# Reading an antibody interface with ribosomal protein bS16

The target was small ribosomal subunit protein bS16 from a Cloacimonadota bacterium, with this sequence: MIILRLKRGGRKKSPYYKVVAAEKDMKRDGRNVEELGFYHPCANPAAFQLKEDRVAYYLTNGATMSDTVKSLVKKAGIKLPS

The starting antibody Fv, numbered sequentially along each chain, was: VH: QVQLVQSGAEVKKPGSSVKVSCRASGGTFSNYAISWVRQAPGQGLEWMGGIIVSYGTTHYAQKFQGRVTITADASTSTAYMELSSLRSEDTAVYYCARGSDDIASLLITPADYFHYWGQGTLVTVSS VL: AIRMTQSPSSVSASVGDRVTITCRASQSVGYALAWYQQKPGKAPKLLIYSADDLESGVPSRFSGSGSGTDFTLTISSLQPEDFATYYCQQIKSGEPTFGPGTKVDIK

Predicted structure:
């Protein structure tokens, strides 16, 4: 079972996030199936990028999203296939 | 719980500048973005630009590039918008606005949905 | 910049009527669309964000729908306090833009 989730890096005052597809049963800091994007809130300008087609692929194939990824996808205005 | 309080109304002559302040208080996050939106009498809403307060990162609408300067003082939680070379068509109510105090929201940007608004500052430009 | 249009520019309706307002973007904005209500002399109030998410404290008679370029705000049963101007806003681009507004008058 694949889950889309954030992996946090960076510092307390300068967070950096990767959006990843991962095996739900695997350790969170372990093996990723695919890196789907990043969120760099401290960049100038703030940088956010998702591979929309890859996100849609995983969701169409039964992947789930963490609550945080779901919020980011919706705020970013990403249109998902039905 | 988040409050945005703006400086008072101003009357300005064409060719001069105006600087409007917006003080933020409350909320659960220490880093946020403040945007400036104006509304001419009887007209719609127009985003001017914004700033990520703790980093000083600014974004401007193309229409205002070169005339607007947005700054912030993080120690006082205050953002400022300065508009130069004023013309009569700059007569408007100027609002500051910011996004959600939702702890699950990680995307901090001036280009946001505006959950909180200041009371507005009327700037009148007349000769 | 992404241009936003709204239709109709104004509408007169009775208490209890269903009111529908449309917003169209010049290019796809996905779900990155909000609806605001503004009463005379007041700052705008956020009603709907992410196209169809109801802001906390907003009555359930308000709903949003659509994605891409075409969006709808619906007031299922118009109340006297809903007399206002309604604006859509996209945030897909780094320069948010608002629609021109739709004025809702209570007969």
């Amino acid at each position: 079972m694949i889950i889309l989730r954030l992996k946090r890096g960076g510092r307390k005052k300068s967070p950096y996030y990767k959006v990843v597809a991962a095996e739900k049963d695997m350790k969170r800091d372990g093996r990723n199936v695919e890196e789907l994007g990043f969120y760099h809130p401290c960049a100038n300008p703030a940088a956010f990028q998702l591979k929309e087609d890859r996100v849609a692929y995983y969701l169409t194939n039964g992947a789930t999203m963490s609550d945080t990824v779901k919020s980011l996808v919706k705020k970013a205005g990403i249109k998902l296939p039905s | 719980q988040v409050q945005l309080v703006q400086s008072g109304a101003e009357v300005k002559k064409p060719g001069s500048s105006v600087k409007v302040s917006c003080r933020a208080s409350g909320g659960t996050f220490s880093n946020y973005a403040i945007s400036w939106v104006r509304q001419a009498p009887g007209q719609g809403l127009e985003w001017m630009g914004g700033i990520i307060v703790s980093y000083g990162t600014t974004h401007y609408a193309q229409k205002f590039q070169g005339r607007v300067t947005i700054t912030a003082d993080a120690s006082t939680s205050t953002a400022y918008m300065e508009l130069s070379s004023l013309r009569s068509e700059d007569t408007a109510v100027y609002y500051c606005a910011r996004g959600s105090d939702d702890i699950a929201s990680l995307l901090i940007t001036p280009a946001d949905y505006f959950h909180y608004w200041g009371q507005g500052t009327l700037v009148t430009v007349s000769s | 910049a992404i241009r936003m249009t709204q239709s109709p520019s104004s509408v007169s309706a009775s208490v209890g009527d269903r009111v529908t307002i449309t917003c169209r973007a010049s290019q796809s904005v996905g779900y990155a669309l909000a609806w605001y209500q503004q009463k005379p002399g007041k700052a705008p109030k956020l009603l709907i964000y992410s196209a169809d998410d109801l802001e906390s404290g907003v009555p359930s008679r308000f709903s949003g729908s659509g994605s891409g370029t075409d969006f709808t705000l619906t007031i299922s049963s118009l109340q006297p306090e809903d007399f206002a101007t309604y604006y859509c806003q996209q945030i897909k681009s780094g320069e948010p833009t608002f629609g021109p507004g739709t004025k809702v008058d209570i007969k």

All structures and changes in binding described here came from computation, not experiment.

## The VL loops and target residues K74 to K79

The first mutant carried VL Y31->D in CDR-L1. The tyrosine lay against target G77, I78 and K79, and its backbone formed a hydrogen bond with that of G77. Computed binding went down, so the starting antibody remained the working design. The mutant could not be placed reliably on the target. Aspartate probably offered too little surface to this loop, and the nearby lysine's opposite charge apparently did not compensate.

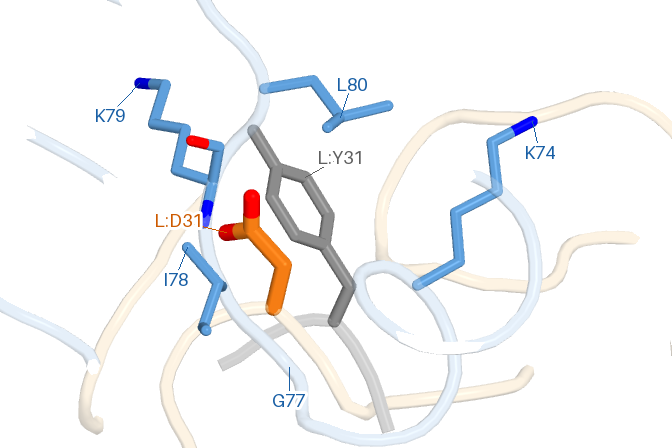
VL Y31->D is shown near target G77, I78 and K79, with the old side chain in gray, the new one in orange and target residues in blue. Throughout, dashed lines are the polar contacts of just the one model drawn; the text counts only contacts that most of the models share.

Next door, VL A32->G removed a methyl group from a residue that only grazed target K75, A76 and G77. The calculation disfavored this replacement and gave no dependable binding arrangement. Glycine allows the backbone more freedom, so it may have loosened CDR-L1.

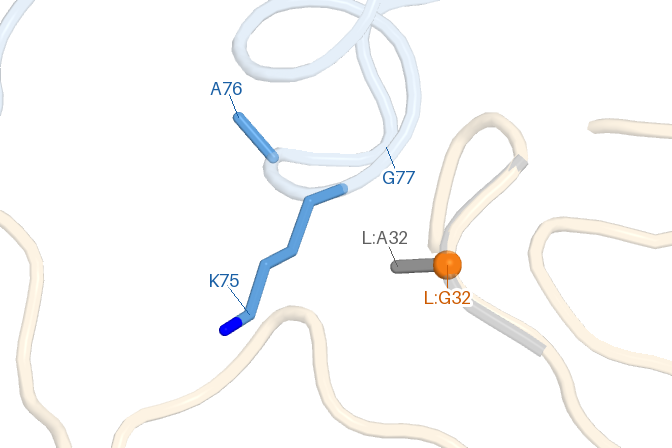
VL A32->G is overlaid on the earlier pose, beside target K75, A76 and G77.

In CDR-L2, VL S50->D replaced a serine that rested against target K74. By the model, the mutant was less likely to bind, and its position on the target was uncertain. An acid beside a lysine can look attractive, but VL D53 already formed a salt bridge with K74. More negative charge may simply have crowded an acidic loop.

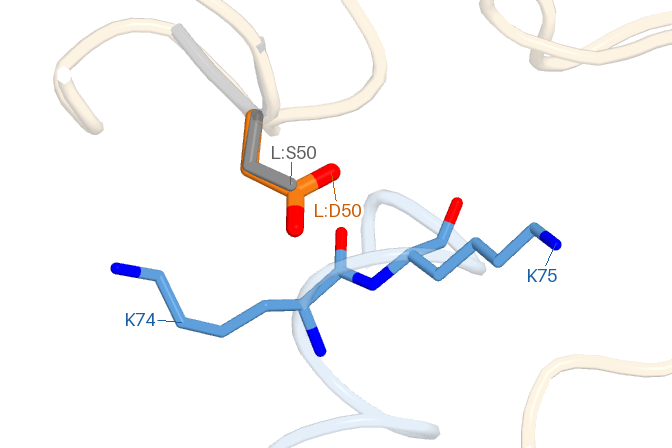
VL S50->D is overlaid on the earlier pose, beside target K74 and K75.

## The tip of CDR-H3

VH L106->S put a small polar residue in place of a leucine that contacted target L6, Y17 and T68 and bonded through its backbone to target Y39. Computed binding stayed about level, and the replacement was not kept. The antibody shifted, leaving the serine in faint contact with target K75. VH D102 gained a hydrogen bond to target S71, while VH A104 and I108 settled against target T68 and Y39, respectively. Meanwhile VH H59 left target P45, and VH L107 lost its backbone bond to target K75. These gains and losses may have cancelled.

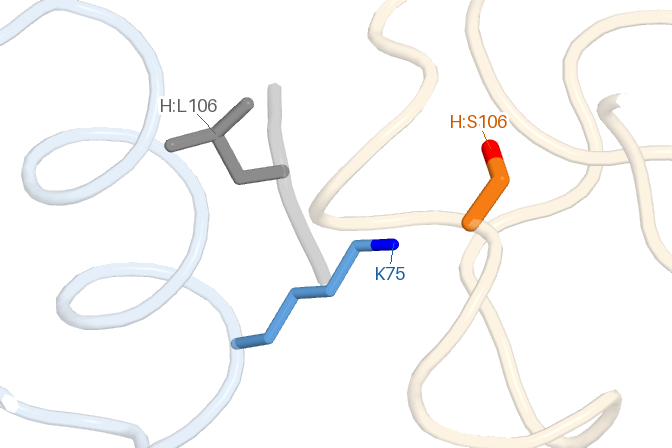
VH L106->S is shown with target K75, the old binder superimposed on the new pose.

VH S105->F introduced an aromatic ring where serine had no lasting contact with the target. The calculation showed no clear preference, and serine stayed. Phenylalanine found no stable partner either, which suggests that its extra surface went unused. Elsewhere, VH I108 gained packing against target Y39 and F48, but VH Y55 and H59 lost theirs against target C42 and P45, and the VH L107 backbone bond to target K75 disappeared.

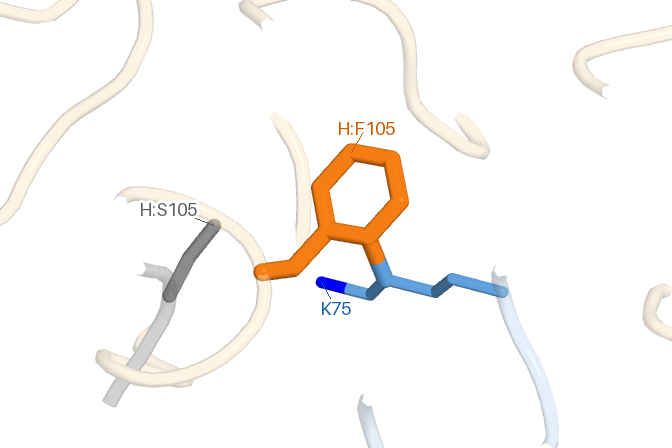
VH S105->F is shown with target K75.

VH L106->G removed the whole side chain that had touched target L6, Y17 and T68, at the residue whose backbone bonded to target Y39. Computed binding went up, and this mutant became the working design. Glycine itself only brushed Y17 and Y39. The new contacts came from CDR-H2: VH Y55 reached target K13, VH T57 met target C42, and VH H59 bonded to the backbone of target A43. The salt bridge from VL K92 to target E52 was lost. Since serine had brought no gain, glycine's backbone flexibility may have mattered more than the removal of leucine.

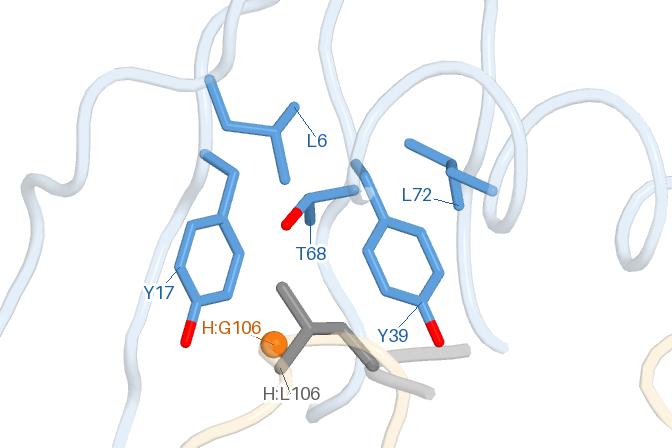
VH L106->G is shown among target L6, Y17, Y39, T68 and L72.

## CDR-L3 and CDR-L1 at the end of a target helix

VL I91->Y, in CDR-L3, replaced an isoleucine that leaned on target K75. The model made this mutant far less likely to bind and produced no trustworthy pose for it. Lysine has a long hydrocarbon stem, against which a compact aliphatic residue can fit well. A larger, rigid ring probably did not suit that space.

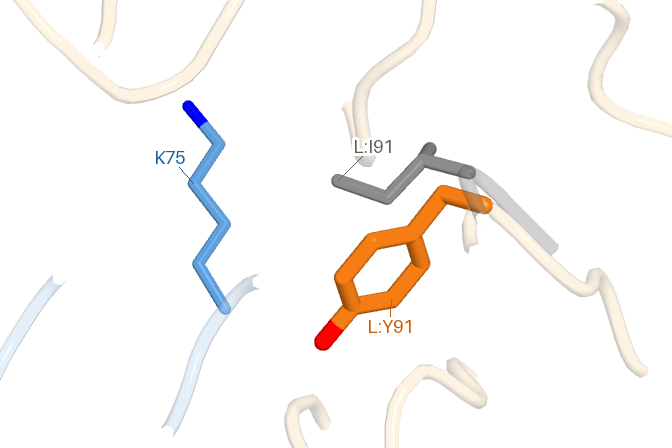
VL I91->Y is shown beside target K75.

With VL Y31->T, a short hydroxyl-bearing side chain replaced the tyrosine, which in the working design touched target K79 and shared a backbone hydrogen bond with target G77. The calculation favored the replacement, and it joined VH G106 in the working design. Threonine kept those contacts, nestled against G77 and added a hydrogen bond to its backbone. The bridge from VL K92 to target E52 also returned, although VH Y55, H59 and L107 lost their respective contacts with target K13, A43 and S71. A small hydrogen-bond donor seemed well matched to the accessible backbone of a glycine.

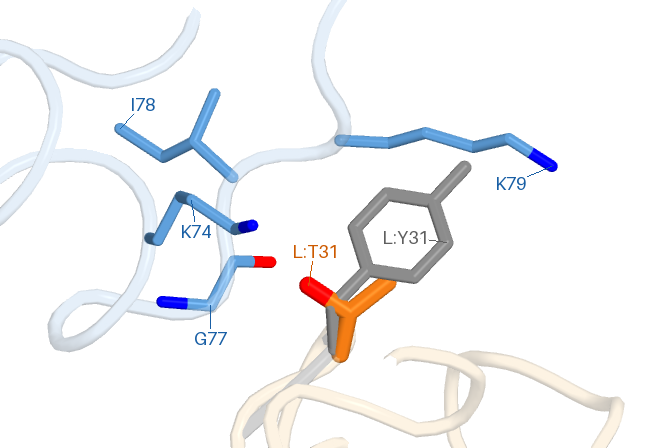
VL Y31->T is shown near target G77, I78 and K79, the old binder superimposed on the new pose.

## The edges near target T68 and G77

VH S105->N changed a serine that now lightly touched target T68. Computed binding was essentially unchanged, and the working design kept serine. Asparagine merely skimmed target D67 and T68, so its amide apparently found nothing useful to bond with.

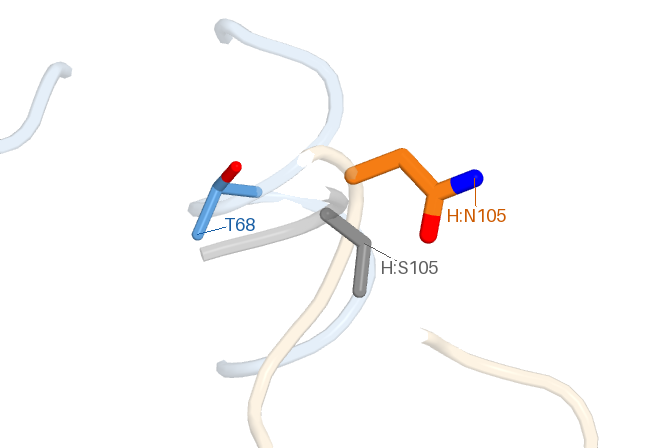
VH S105->N is shown near target T68.

VL T31->L exchanged the threonine that bonded to target G77 and packed against G77 and K79. This mutant was disfavored by the calculation. Leucine preserved the packing and the bond between backbones, but lacked threonine's additional bond to G77. The bridge from VL K92 to target E52 vanished too, while VH Y55 gained contact with target K13, and VH H59 with target A43 and N44. The comparison suggested that threonine's hydroxyl was worth more here than extra hydrophobic surface.

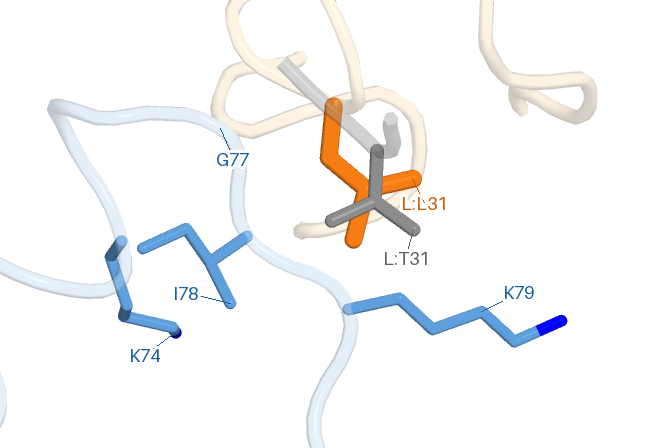
VL T31->L is shown near target K74, G77, I78 and K79.

## The surroundings of target S71, K75 and P41

VH D101->S removed a CDR-H3 carboxylate that made a hydrogen bond to target S71 and a salt bridge with target K75. Computed binding fell. Serine still bonded to K75, but the charge pairing and the S71 bond were gone, and VL I91 no longer rested on K75. A neutral hydrogen bond seemed a poor substitute for what aspartate supplied.

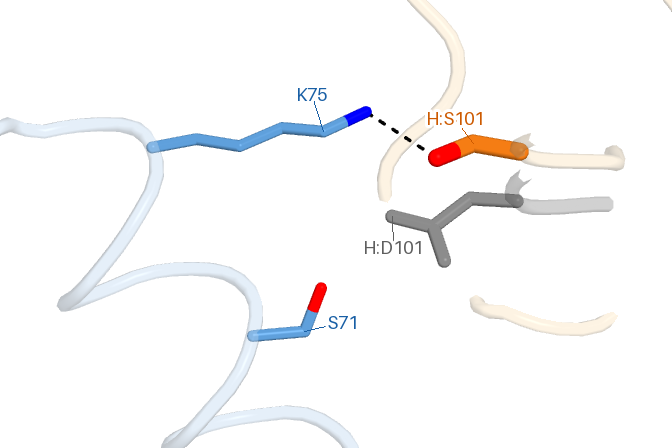
VH D101->S is shown with target S71 and K75.

In CDR-H2, VH I52->F enlarged a residue in slight contact with target P41 and A46. The calculation strongly disfavored it. The ring made only glancing contacts with target Y39, P41 and A46, while VH D101 lost its links to target S71 and K75. The added bulk may have nudged CDR-H3 or the target out of position, at a cost well beyond the replaced residue.

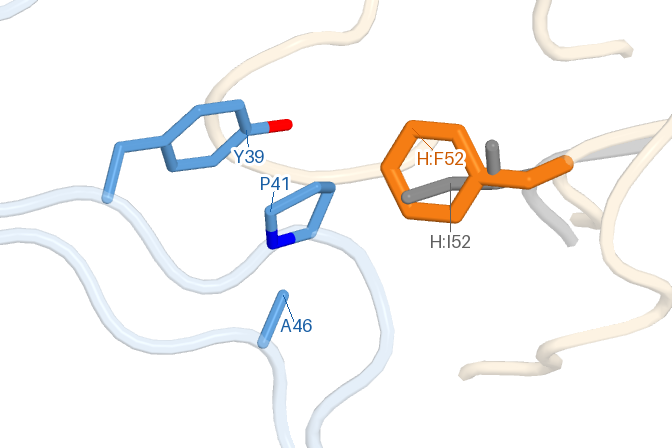
VH I52->F is shown near target Y39, P41 and A46.

VH D101->G took away the entire side chain that engaged target S71 and K75. By the model, binding became less likely. Glycine made no persistent target contact, and new contacts from VH H59 to target A43 and from VH L107 to target S71 did not make up the difference. Together with the serine mutant, this pointed to the carboxylate as the important feature.

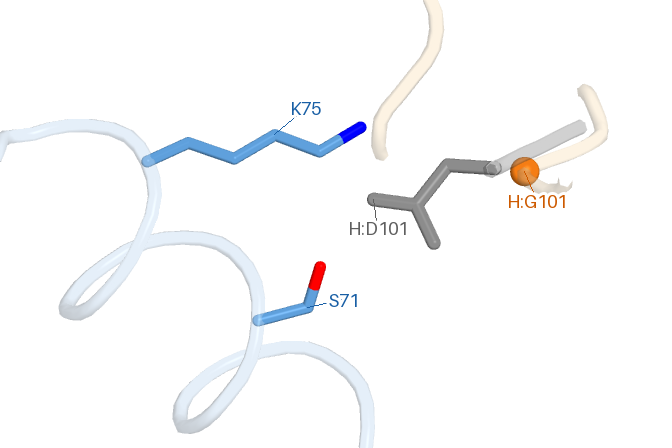
VH D101->G is shown with target S71 and K75.

VL I91->W put tryptophan in place of the isoleucine lying against target K75. Computed binding dropped, and isoleucine was retained. Tryptophan traded that packing for a hydrogen bond to the K75 backbone, and VH D101 lost its bond to target S71. Both aromatic replacements thus appeared to fit poorly, though the contacts did not explain why the smaller tyrosine fared worse.

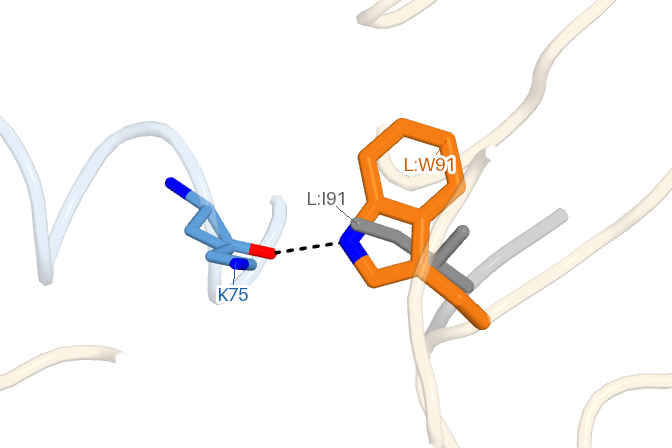
VL I91->W is shown beside target K75.

## CDR-H3 between the target's strands and helix

VH L107->I moved a branch point in the side chain that sat against target Y39 and L72. The mutant was more likely to bind, by the model, and became the working design. Isoleucine kept those partners, also reached target F48 and K75, and formed backbone hydrogen bonds to target S71 and K75. VH Y113 gained a bond to the backbone of target K74. Because leucine and isoleucine are isomers, the likely reason was shape: branching nearer the backbone may have seated the loop better on this hydrophobic patch.

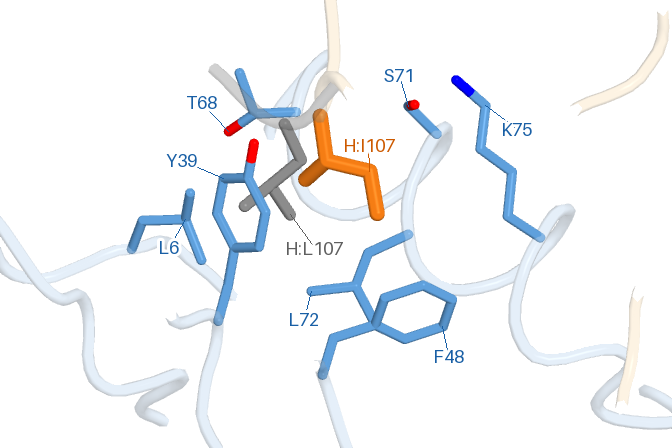
VH L107->I is shown among target Y39, F48, S71, L72 and K75.

VH G106->K added a long, positively charged side chain where glycine had grazed target T68 and S71. Computed binding went down sharply. Lysine made only marginal contact with target Y17 and Y39, VH D101 lost its hold on target S71 and K75, and VH I107 came away from target F48. Leucine and serine had performed about equally here, so size alone seemed an insufficient explanation. Charge beside a largely hydrophobic surface, along with reduced flexibility, may have displaced the loop.

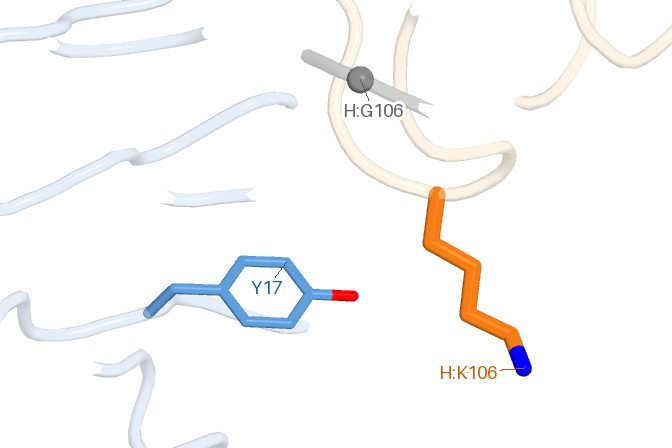
VH G106->K is shown near target Y17, the old binder superimposed on the new pose.

VH S105->N was tried again, now with VH I107 present and the serine loosely touching target D67, T68 and S71. The mutant was about as likely to bind as the working design, by the model, and was not adopted. Asparagine made the same light contacts, consistent with a position that contributed little.

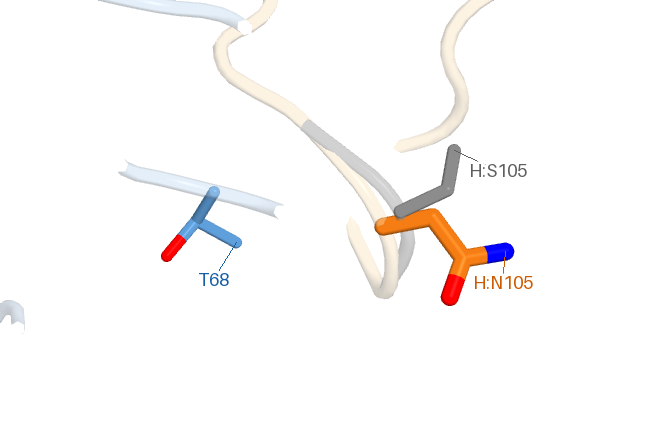
VH S105->N is shown beside target T68.

## The interface as a whole

The best design combined VH L106->G, VH L107->I and VL Y31->T. The calculation favored it over the starting antibody by a wide margin, although confidence in its predicted interface was only moderate.

Its sequence was: VH: QVQLVQSGAEVKKPGSSVKVSCRASGGTFSNYAISWVRQAPGQGLEWMGGIIVSYGTTHYAQKFQGRVTITADASTSTAYMELSSLRSEDTAVYYCARGSDDIASGIITPADYFHYWGQGTLVTVSS VL: AIRMTQSPSSVSASVGDRVTITCRASQSVGTALAWYQQKPGKAPKLLIYSADDLESGVPSRFSGSGSGTDFTLTISSLQPEDFATYYCQQIKSGEPTFGPGTKVDIK

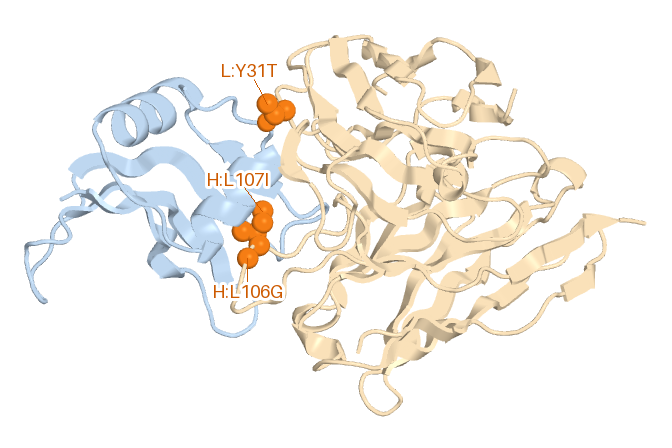
The final complex is shown with the target in pale blue, the antibody in pale orange and the replacements VH L106->G, VH L107->I and VL Y31->T marked by orange spheres.

The predictions favored a binder that surrounded target K75, with the acids VH D101 and D112 pairing with its charge and the aliphatic VH I107 and VL I91 packed against it. They preferred isoleucine to leucine at VH 107, over target Y39, F48 and L72, with a flexible glycine before it. At VL 31 they favored a small hydroxyl-bearing residue able to bond to the backbone of target G77. Salt bridges from VL D53 and K92 to target K74 and E52, and CDR-H2 contacts around target P41 to P45, extended the modelled interface, though most of those antibody residues were never varied.

The calculation argued against aromatic bulk at VL 91 or VH 52, lysine at VH 106 and loss of the acid at VH 101. It also disfavored aspartate at VL 31 or 50, leucine in place of VL T31, and glycine at VL 32. At VH 105, it had no clear preference among the side chains tried.